Designing a minibinder against a Chloroflexota nucleotidyltransferase domain

The target is a Chloroflexota protein containing a polymerase beta nucleotidyltransferase domain, and the sequence used may cover just one domain. Its site runs along a helix, where hydrophobic side chains lie among charged ones, and onto nearby loops and a strand.

Target sequence: MPTIAPEALAHYRATARRHAKEREQALVAYRERAWAVAKAATTLLKATYGVERVVLFGSLARNESCFPHSDVDLVAWGLPEHLHYRVVAQLLDLDTSIAIDLLRGEELSERLQRRIAAEGVEL

Starting binder, 76 residues: SVQMEYTNLAKEFIVEVKDLIAAYRAEPIRDARIKLENMAKLLRLLLGKVEDEEVRKQGYDAIAEAERALREIPAQ

Predicted complex (target, then binder):
């Protein structure tokens, strides 16, 4: 009957640990870029468009596992509706690898208001 | 008017989508693909606000062209 050699089992476990570390490092790198984009977007919104308040929500705000393609979810108060689409286009140019979903706080549903109150991070 | 602002912005986005299609066809790298995808999605959202039928048609035609390019040409 074949038995699994202790050395082969140890190698498999070492390989598995290495792959887990590599995935963790990739997630950390993504989070750092996403936070940088969120802060750059906030600076642009406030400085250029006179936005009063920006809140980050969603998976990045919860500081939980982020899949590498998760959006940066932002809410802004004080952005006129007619400028919304132009501003989104400008934000998408900040980092092409990071998608931004921008909502106007004046248009939030009650469900989103509660979600943002529970998990939002002021920027 | 707000409708005139949406119509003019849609015209600008249509030009940008066409430029991004050309850029993706010339060099189909991942960043160019993502730019095209994001801009086409944004144009579609904006067209929901546009009442001018000629501009709406031009917009949806540009989006269809973008979708064809993305489908036919994989990122490198």
């Amino acid at each position: 009957m074949p038995t699994i050699a202790p050395e082969a089992l140890a190698h498999y476990r070492a390989t598995a640990r290495r792959h887990a570390k590599e995935r963790e490092q990739a997630l950390v790198a993504y989070r750092e870029r996403a936070w940088a984009v969120a802060k750059a977007a906030t600076t642009l919104l406030k400085a250029t468009y006179g936005v009063e308040r920006v809140v980050l929500f969603g998976s990045l705000a919860r500081n939980e596992s982020c899949f590498p393609h998760s959006d940066v979810d932002l809410v802004a108060w004080g952005l006129p509706e007619h400028l919304h689409y132009r501003v989104v286009a400008q934000l998408l140019d900040l980092d092409t690898s990071i998608a931004i979903d921008l909502l106007r706080g004046e248009e939030l549903s009650e469900r989103l208001q509660r979600r943002i109150a529970a998990e939002g991070v002021e920027l | 008017s707000v409708q005139m602002e949406y119509t003019n912005l849609a015209k600008e986005f249509i030009v940008e989508v066409k430029d991004l299609i050309a850029a993706y066809r010339a060099e189909p790298i991942r960043d160019a693909r993502i730019k095209l995808e994001n801009m086409a999605k944004l144009l579609r959202l904006l067209l929901g606000k546009v009442e001018d039928e000629e501009v709406r048609k031009q917009g949806y035609d540009a989006i269809a062209e973008a979708e064809r390019a993305l489908r036919e040409i994989p990122a490198q």

Binder helices 1 and 2 meet the target helix around its Tyr85 and Ala89, and helix 2 also reaches target loop residues His69 and Thr96. All structures and binding effects here, however plausible, are predictions rather than measurements. Each trial mutates the parent sequence, meaning the best binder so far, and is compared with it.

Trial 1 changes Glu12 to Tyr and Phe13 to Ile in helix 1. Glu12 forms a salt bridge with target Arg86, while Phe13 rests against target Tyr85 and Ala89. Predicted binding is far weaker. The variant has no reliable placement on the target, and either mutation could be responsible.

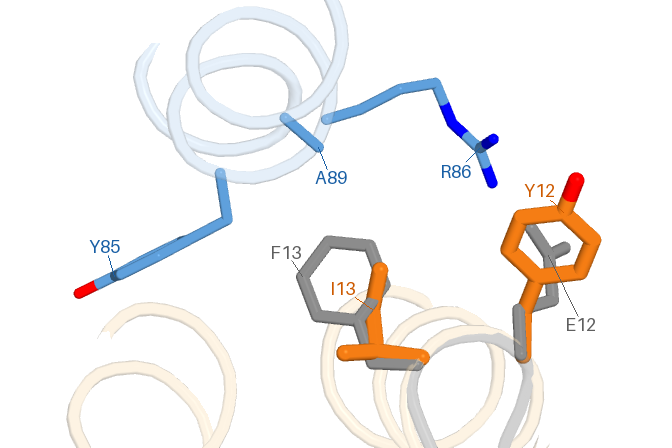
Glu12 to Tyr and Phe13 to Ile, overlaid on the parent's pose near target Tyr85, Arg86 and Ala89, with old side chains gray, new ones orange and target residues blue. Throughout, dashed lines are the polar contacts of just the one model drawn; some don't hold up in repeat predictions, and the text doesn't count them.

Trial 2 changes Lys35 to Arg in helix 2, where the lysine touches target Thr96. This variant is predicted to bind more tightly. Arginine keeps that contact and adds a salt bridge to target Asp93, probably because its longer, broader side chain reaches the carboxylate more easily. Arg35 joins the parent sequence.

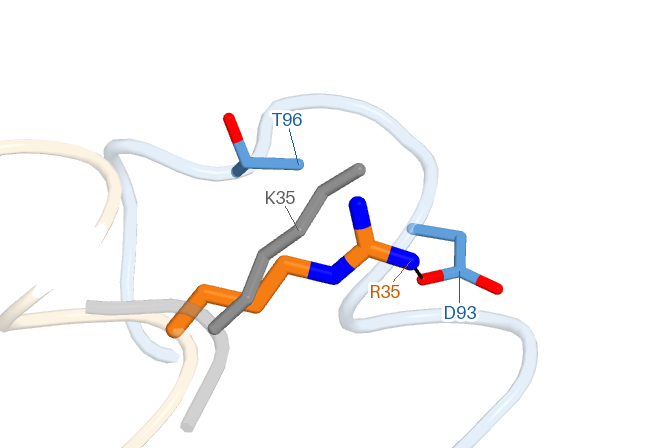
Lys35 to Arg, with target Asp93 and Thr96.

Trial 3 changes Glu12 to Asn, removing the charge that pairs with target Arg86. Predicted binding is about the same, so Glu12 stays. Asn12 makes no lasting contact, while binder Arg30 gains a hydrogen bond to target His69. The salt bridge seems dispensable, though the new bond may offset its loss.

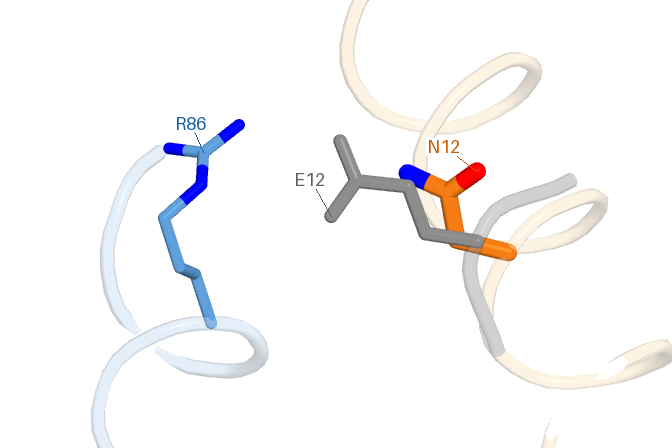
Glu12 to Asn, with target Arg86.

Trial 4 changes Glu12 to Arg, opposite target Arg86, and Phe13 to Ala, over target Tyr85 and Ala89. The design is predicted to bind much worse, and no dependable complex emerges. Charge repulsion and loss of the aromatic ring are both plausible causes.

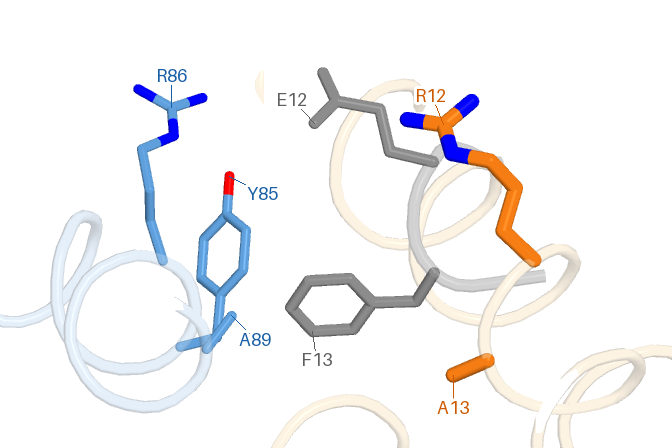
Glu12 to Arg and Phe13 to Ala, with target Tyr85, Arg86 and Ala89.

Trial 5 combines Phe13 to Ser with Asp31 to Lys. The ring lies on target Tyr85 and Ala89, and Asp31, in helix 2, meets target Ser97. The predicted effect is strongly negative. With the binding mode uncertain, lost hydrophobic packing is a reasonable guess, but the charge reversal may also matter.

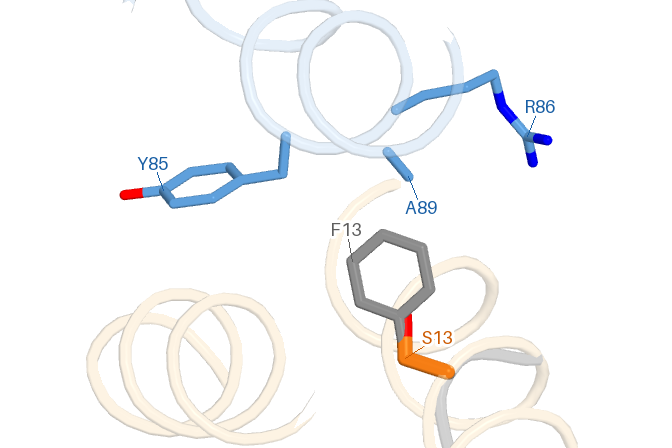
Phe13 to Ser, overlaid on the parent's pose near target Tyr85, Arg86 and Ala89.

Trial 6 changes Arg30 to Gln and Asp31 to Ala in helix 2. In the parent sequence, Arg30 has no consistent partner and Asp31 touches target Ser97. Predicted binding hardly moves, and neither mutation is kept. Gln30 hydrogen bonds to target His69, which binder Ile34 now also touches, and Ala31 grazes target Thr96. This edge of the interface appears to accept alternative contacts.

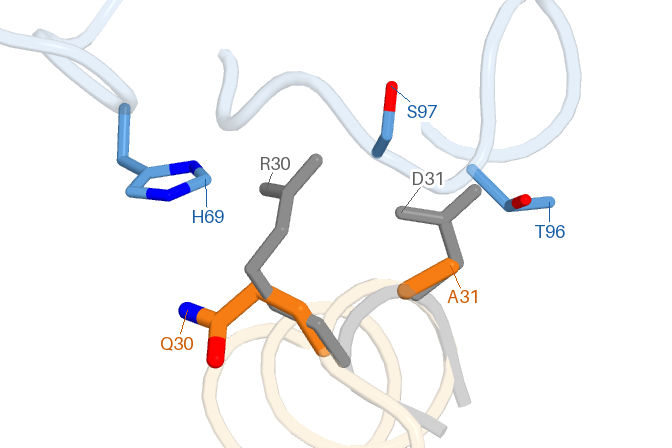
Arg30 to Gln and Asp31 to Ala, with target His69, Thr96 and Ser97.

Trial 7 changes Phe13 to Glu and Arg35 to Leu. Phe13 covers target Tyr85 and Ala89, and Arg35 engages target Asp93 and Thr96. The variant is predicted to bind far more weakly and cannot be positioned reliably. Placing a charge on a hydrophobic patch and removing a salt bridge could each be costly.

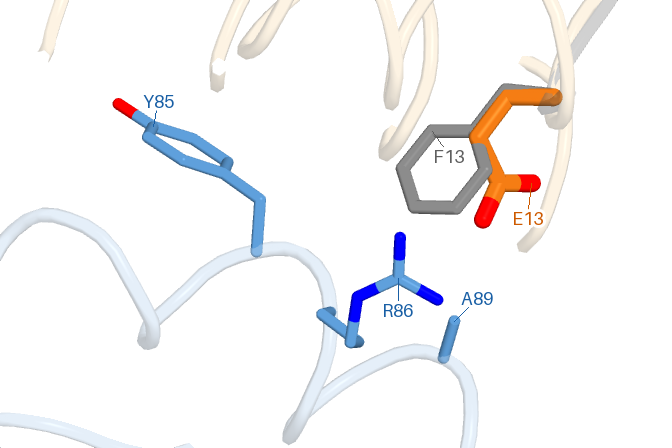
Phe13 to Glu, overlaid on the parent's pose near target Tyr85, Arg86 and Ala89.

Trial 8 changes Leu42 to Met in helix 2, where the leucine nestles among target Tyr85, Val88 and Ala89. Predicted binding is much weaker, with no trustworthy bound arrangement. Both residues are hydrophobic, so this spot probably depends on leucine's branched shape.

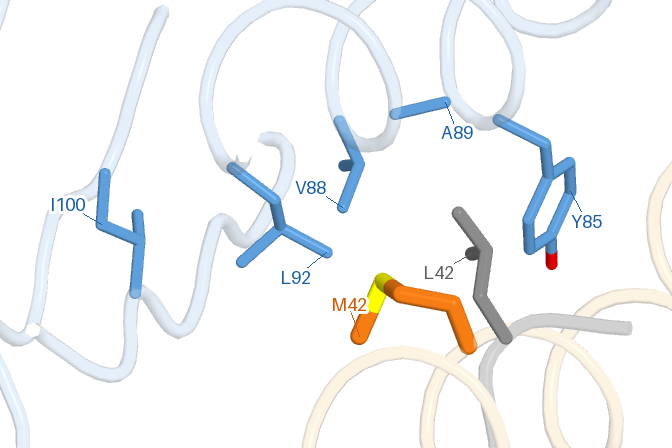
Leu42 to Met, with target Tyr85, Val88, Ala89, Leu92 and Ile100.

Trial 9 pairs Asp19 to Asn in helix 1 with Leu45 to Gln in helix 2. Asp19 has no regular contact with the target, and Leu45 only brushes target Tyr85. The predicted effect is positive, and both mutations enter the parent sequence. Contacts at both positions are essentially unchanged, so they neither explain the gain nor show which mutation supplies it.

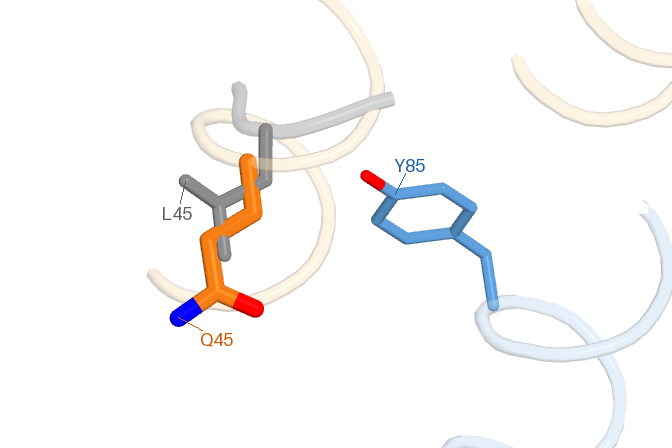
Leu45 to Gln, with target Tyr85.

Trial 10 changes Lys49 to Leu in helix 2. The lysine lies along target Tyr85 and forms a salt bridge with target Glu81. This design is predicted to bind far worse. Leucine still touches the tyrosine, but the bridge is gone and binder Tyr6 loses its own contact with that ring. The positive charge probably helps anchor this end of the interface.

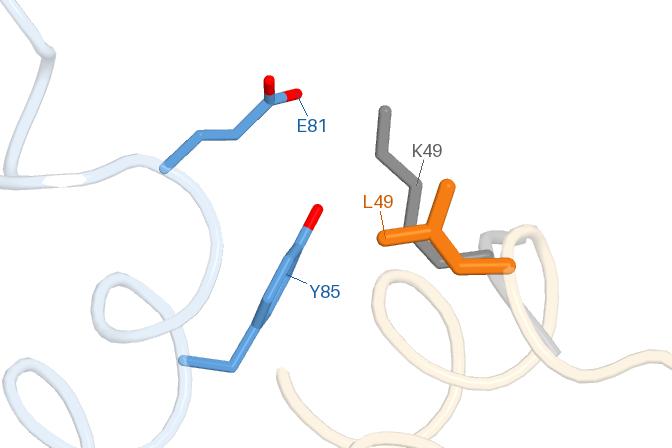
Lys49 to Leu, with target Glu81 and Tyr85.

Trial 11 changes Glu12 to Pro and Ile34 to Met. Glu12 pairs with target Arg86, and Ile34, in helix 2, leans on target Ser97. Predicted binding is far weaker, and the binder's position becomes uncertain. Proline may disrupt helix 1, since it cannot donate a backbone hydrogen bond, but the methionine's share is unknown.

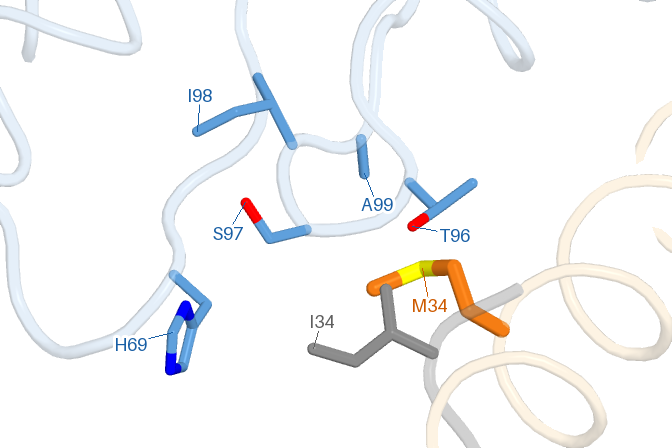
Ile34 to Met, with target His69, Thr96, Ser97, Ile98 and Ala99.

Trial 12 changes Asn38 to Met in helix 2, where the asparagine contacts target Leu92 and Ala99. The variant is predicted to bind better and becomes the parent sequence. Methionine meets the same nonpolar residues and likely suits them better than an amide does. Nearby, binder Asp31 gains contact with target Ser97, and binder Ile34 with target Ala99. Binder Arg35 trades its contact with target Thr96 for a hydrogen bond to the backbone of target Leu92, while binder Lys41 loses a salt bridge to target Asp71.

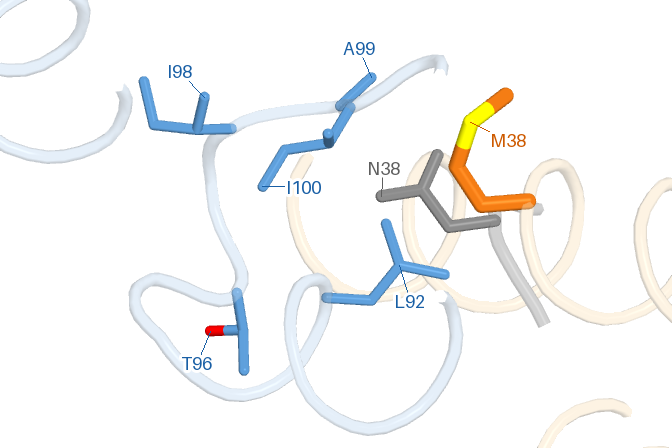
Asn38 to Met, with target Leu92, Thr96, Ile98, Ala99 and Ile100.

Trial 13 changes Gln45 to Phe, at a position that now sits against target Tyr85. The predicted effect is large and negative. Phenylalanine touches the same tyrosine, so the contacts give no clear explanation, though its rigid ring may be too bulky here.

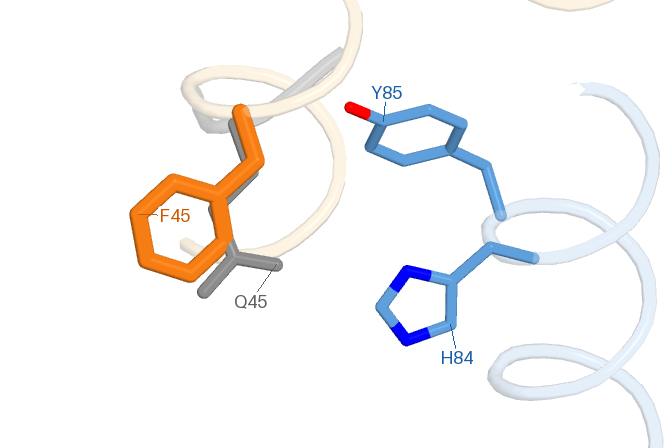
Gln45 to Phe, with target His84 and Tyr85.

Trial 14 changes Phe13 to Trp, enlarging the ring on target Tyr85 and Ala89. Predicted binding is much weaker. Tryptophan keeps both partners, and binder Lys41 regains its bridge to target Asp71, but binder Tyr6, Ile34 and Leu42 lose contact with target His82, Ala99 and Tyr85, respectively. The larger ring may wedge the surfaces apart.

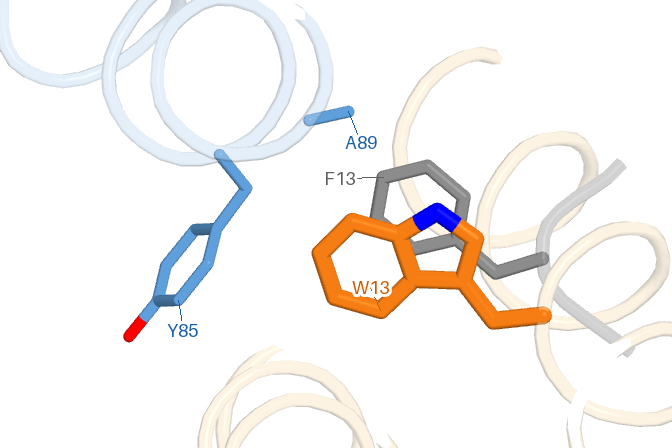
Phe13 to Trp, with target Tyr85 and Ala89.

Trial 15 changes Glu5 to Gln in helix 1, where the glutamate skims target His82. The predicted effect is neutral, and Glu5 stays. Glutamine makes the same light contact, suggesting that the charge matters little.

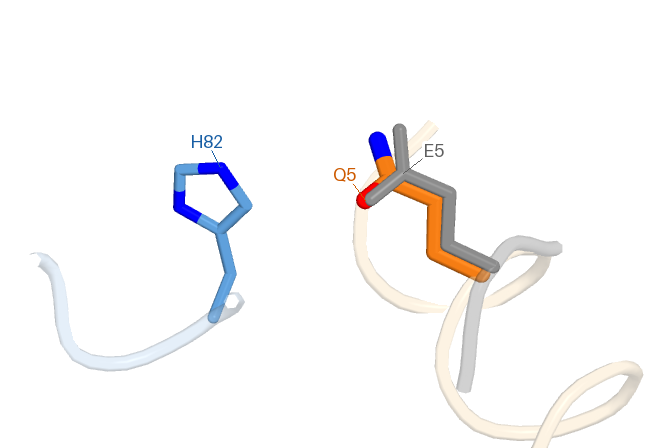
Glu5 to Gln, with target His82.

Trial 16 changes Val2 to Gln near the start of helix 1, where valine just reaches target His82. The design is predicted to bind about as well, so Val2 stays. Glutamine meets the histidine more fully, but extra contact at this rim apparently adds little.

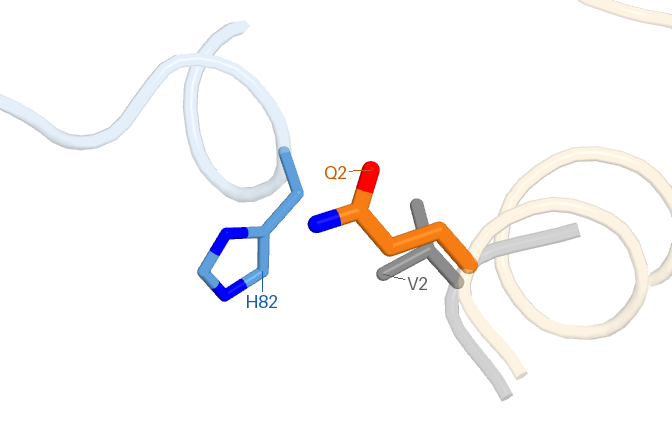
Val2 to Gln, with target His82.

Trial 17 changes Met39 to Pro in helix 2, where the methionine makes glancing contact with target Leu92. Predicted binding is far weaker, and no well-defined complex results. Proline probably distorts the helix that carries binder Met38 and Leu42.

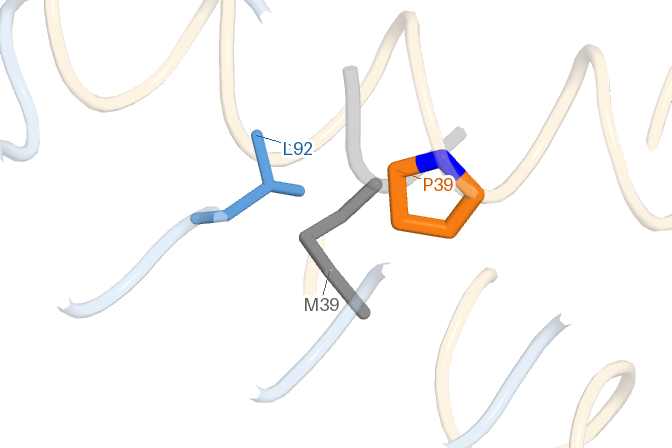
Met39 to Pro, with target Leu92.

Trial 18 changes Glu5 to Asn, revisiting the light contact with target His82. This variant is predicted to bind more weakly. Asn5 has no persistent contact with the target. Since glutamine is tolerated here, the likely cause is asparagine's shorter reach or its lower helix propensity.

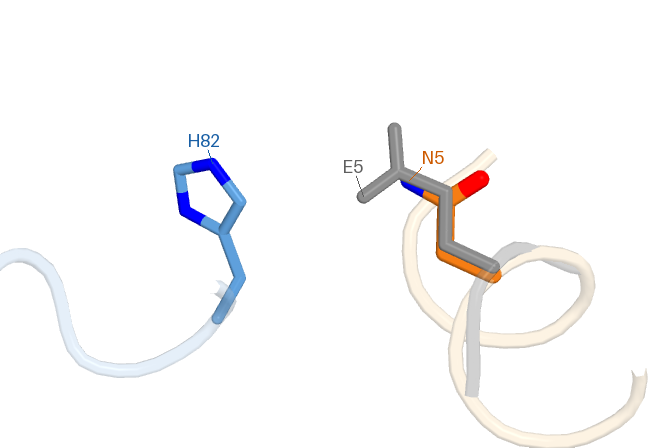
Glu5 to Asn, with target His82.

Trial 19 changes Tyr6 to Leu in helix 1, where the tyrosine lies against target His82 and Tyr85. The design is predicted to bind much worse. Leucine holds neither contact, and binder Arg35 loses its hydrogen bond to the backbone of target Leu92. A long, flat side chain seems necessary to span the two target rings.

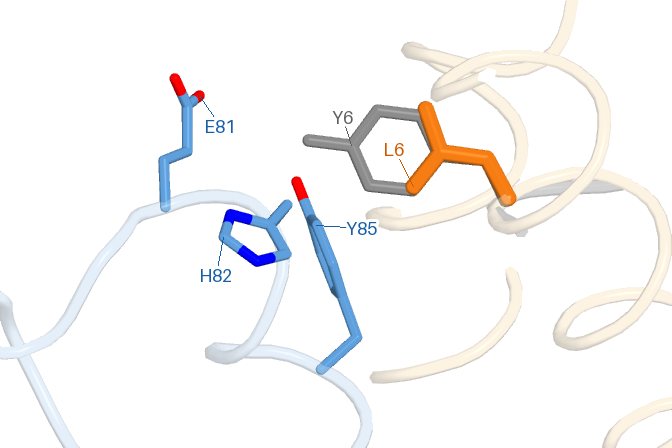
Tyr6 to Leu, with target Glu81, His82 and Tyr85.

The best design is the one from trial 12, carrying Asp19 to Asn, Lys35 to Arg, Asn38 to Met and Leu45 to Gln. It is predicted to bind far more tightly than the starting binder, and its interface is modelled with confidence.

Final binder: SVQMEYTNLAKEFIVEVKNLIAAYRAEPIRDARIRLEMMAKLLRQLLGKVEDEEVRKQGYDAIAEAERALREIPAQ

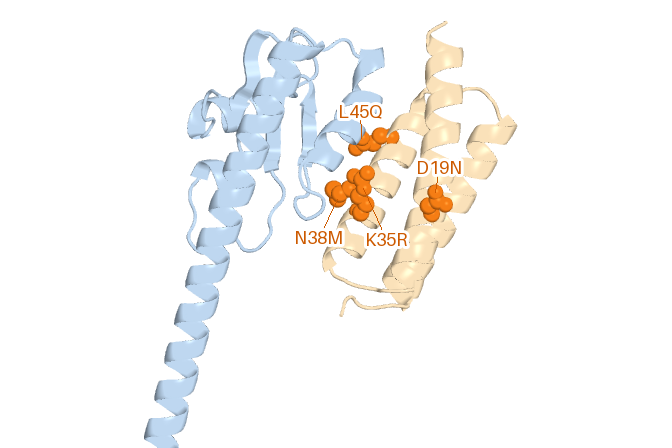
The final complex, with the target pale blue, the binder pale orange and side chains that differ from the start as orange spheres.

The predictions favor a binder that fits closely around target Tyr85 and Ala89, with aromatic Tyr6 and Phe13 and branched Leu42. Binder Leu9 and Leu46 also line this patch, though neither is tested. On either side, the predictions favor positive charges, with binder Lys49 facing target Glu81 and binder Arg35 facing target Asp93. They also favor a flexible hydrophobic residue at binder position 38, against target Leu92 and Ala99. Binder Asn19 and Gln45 are supported as a pair, while positions 2, 5, 12, 30 and 31 accept some substitutions without predicted gain.

The changes to avoid, on these predictions, are extra bulk at binder positions 13 and 45, a reshaped side chain at 42, loss of the ring at 6 or the charge at 49, asparagine at 5, and proline within the interface helices.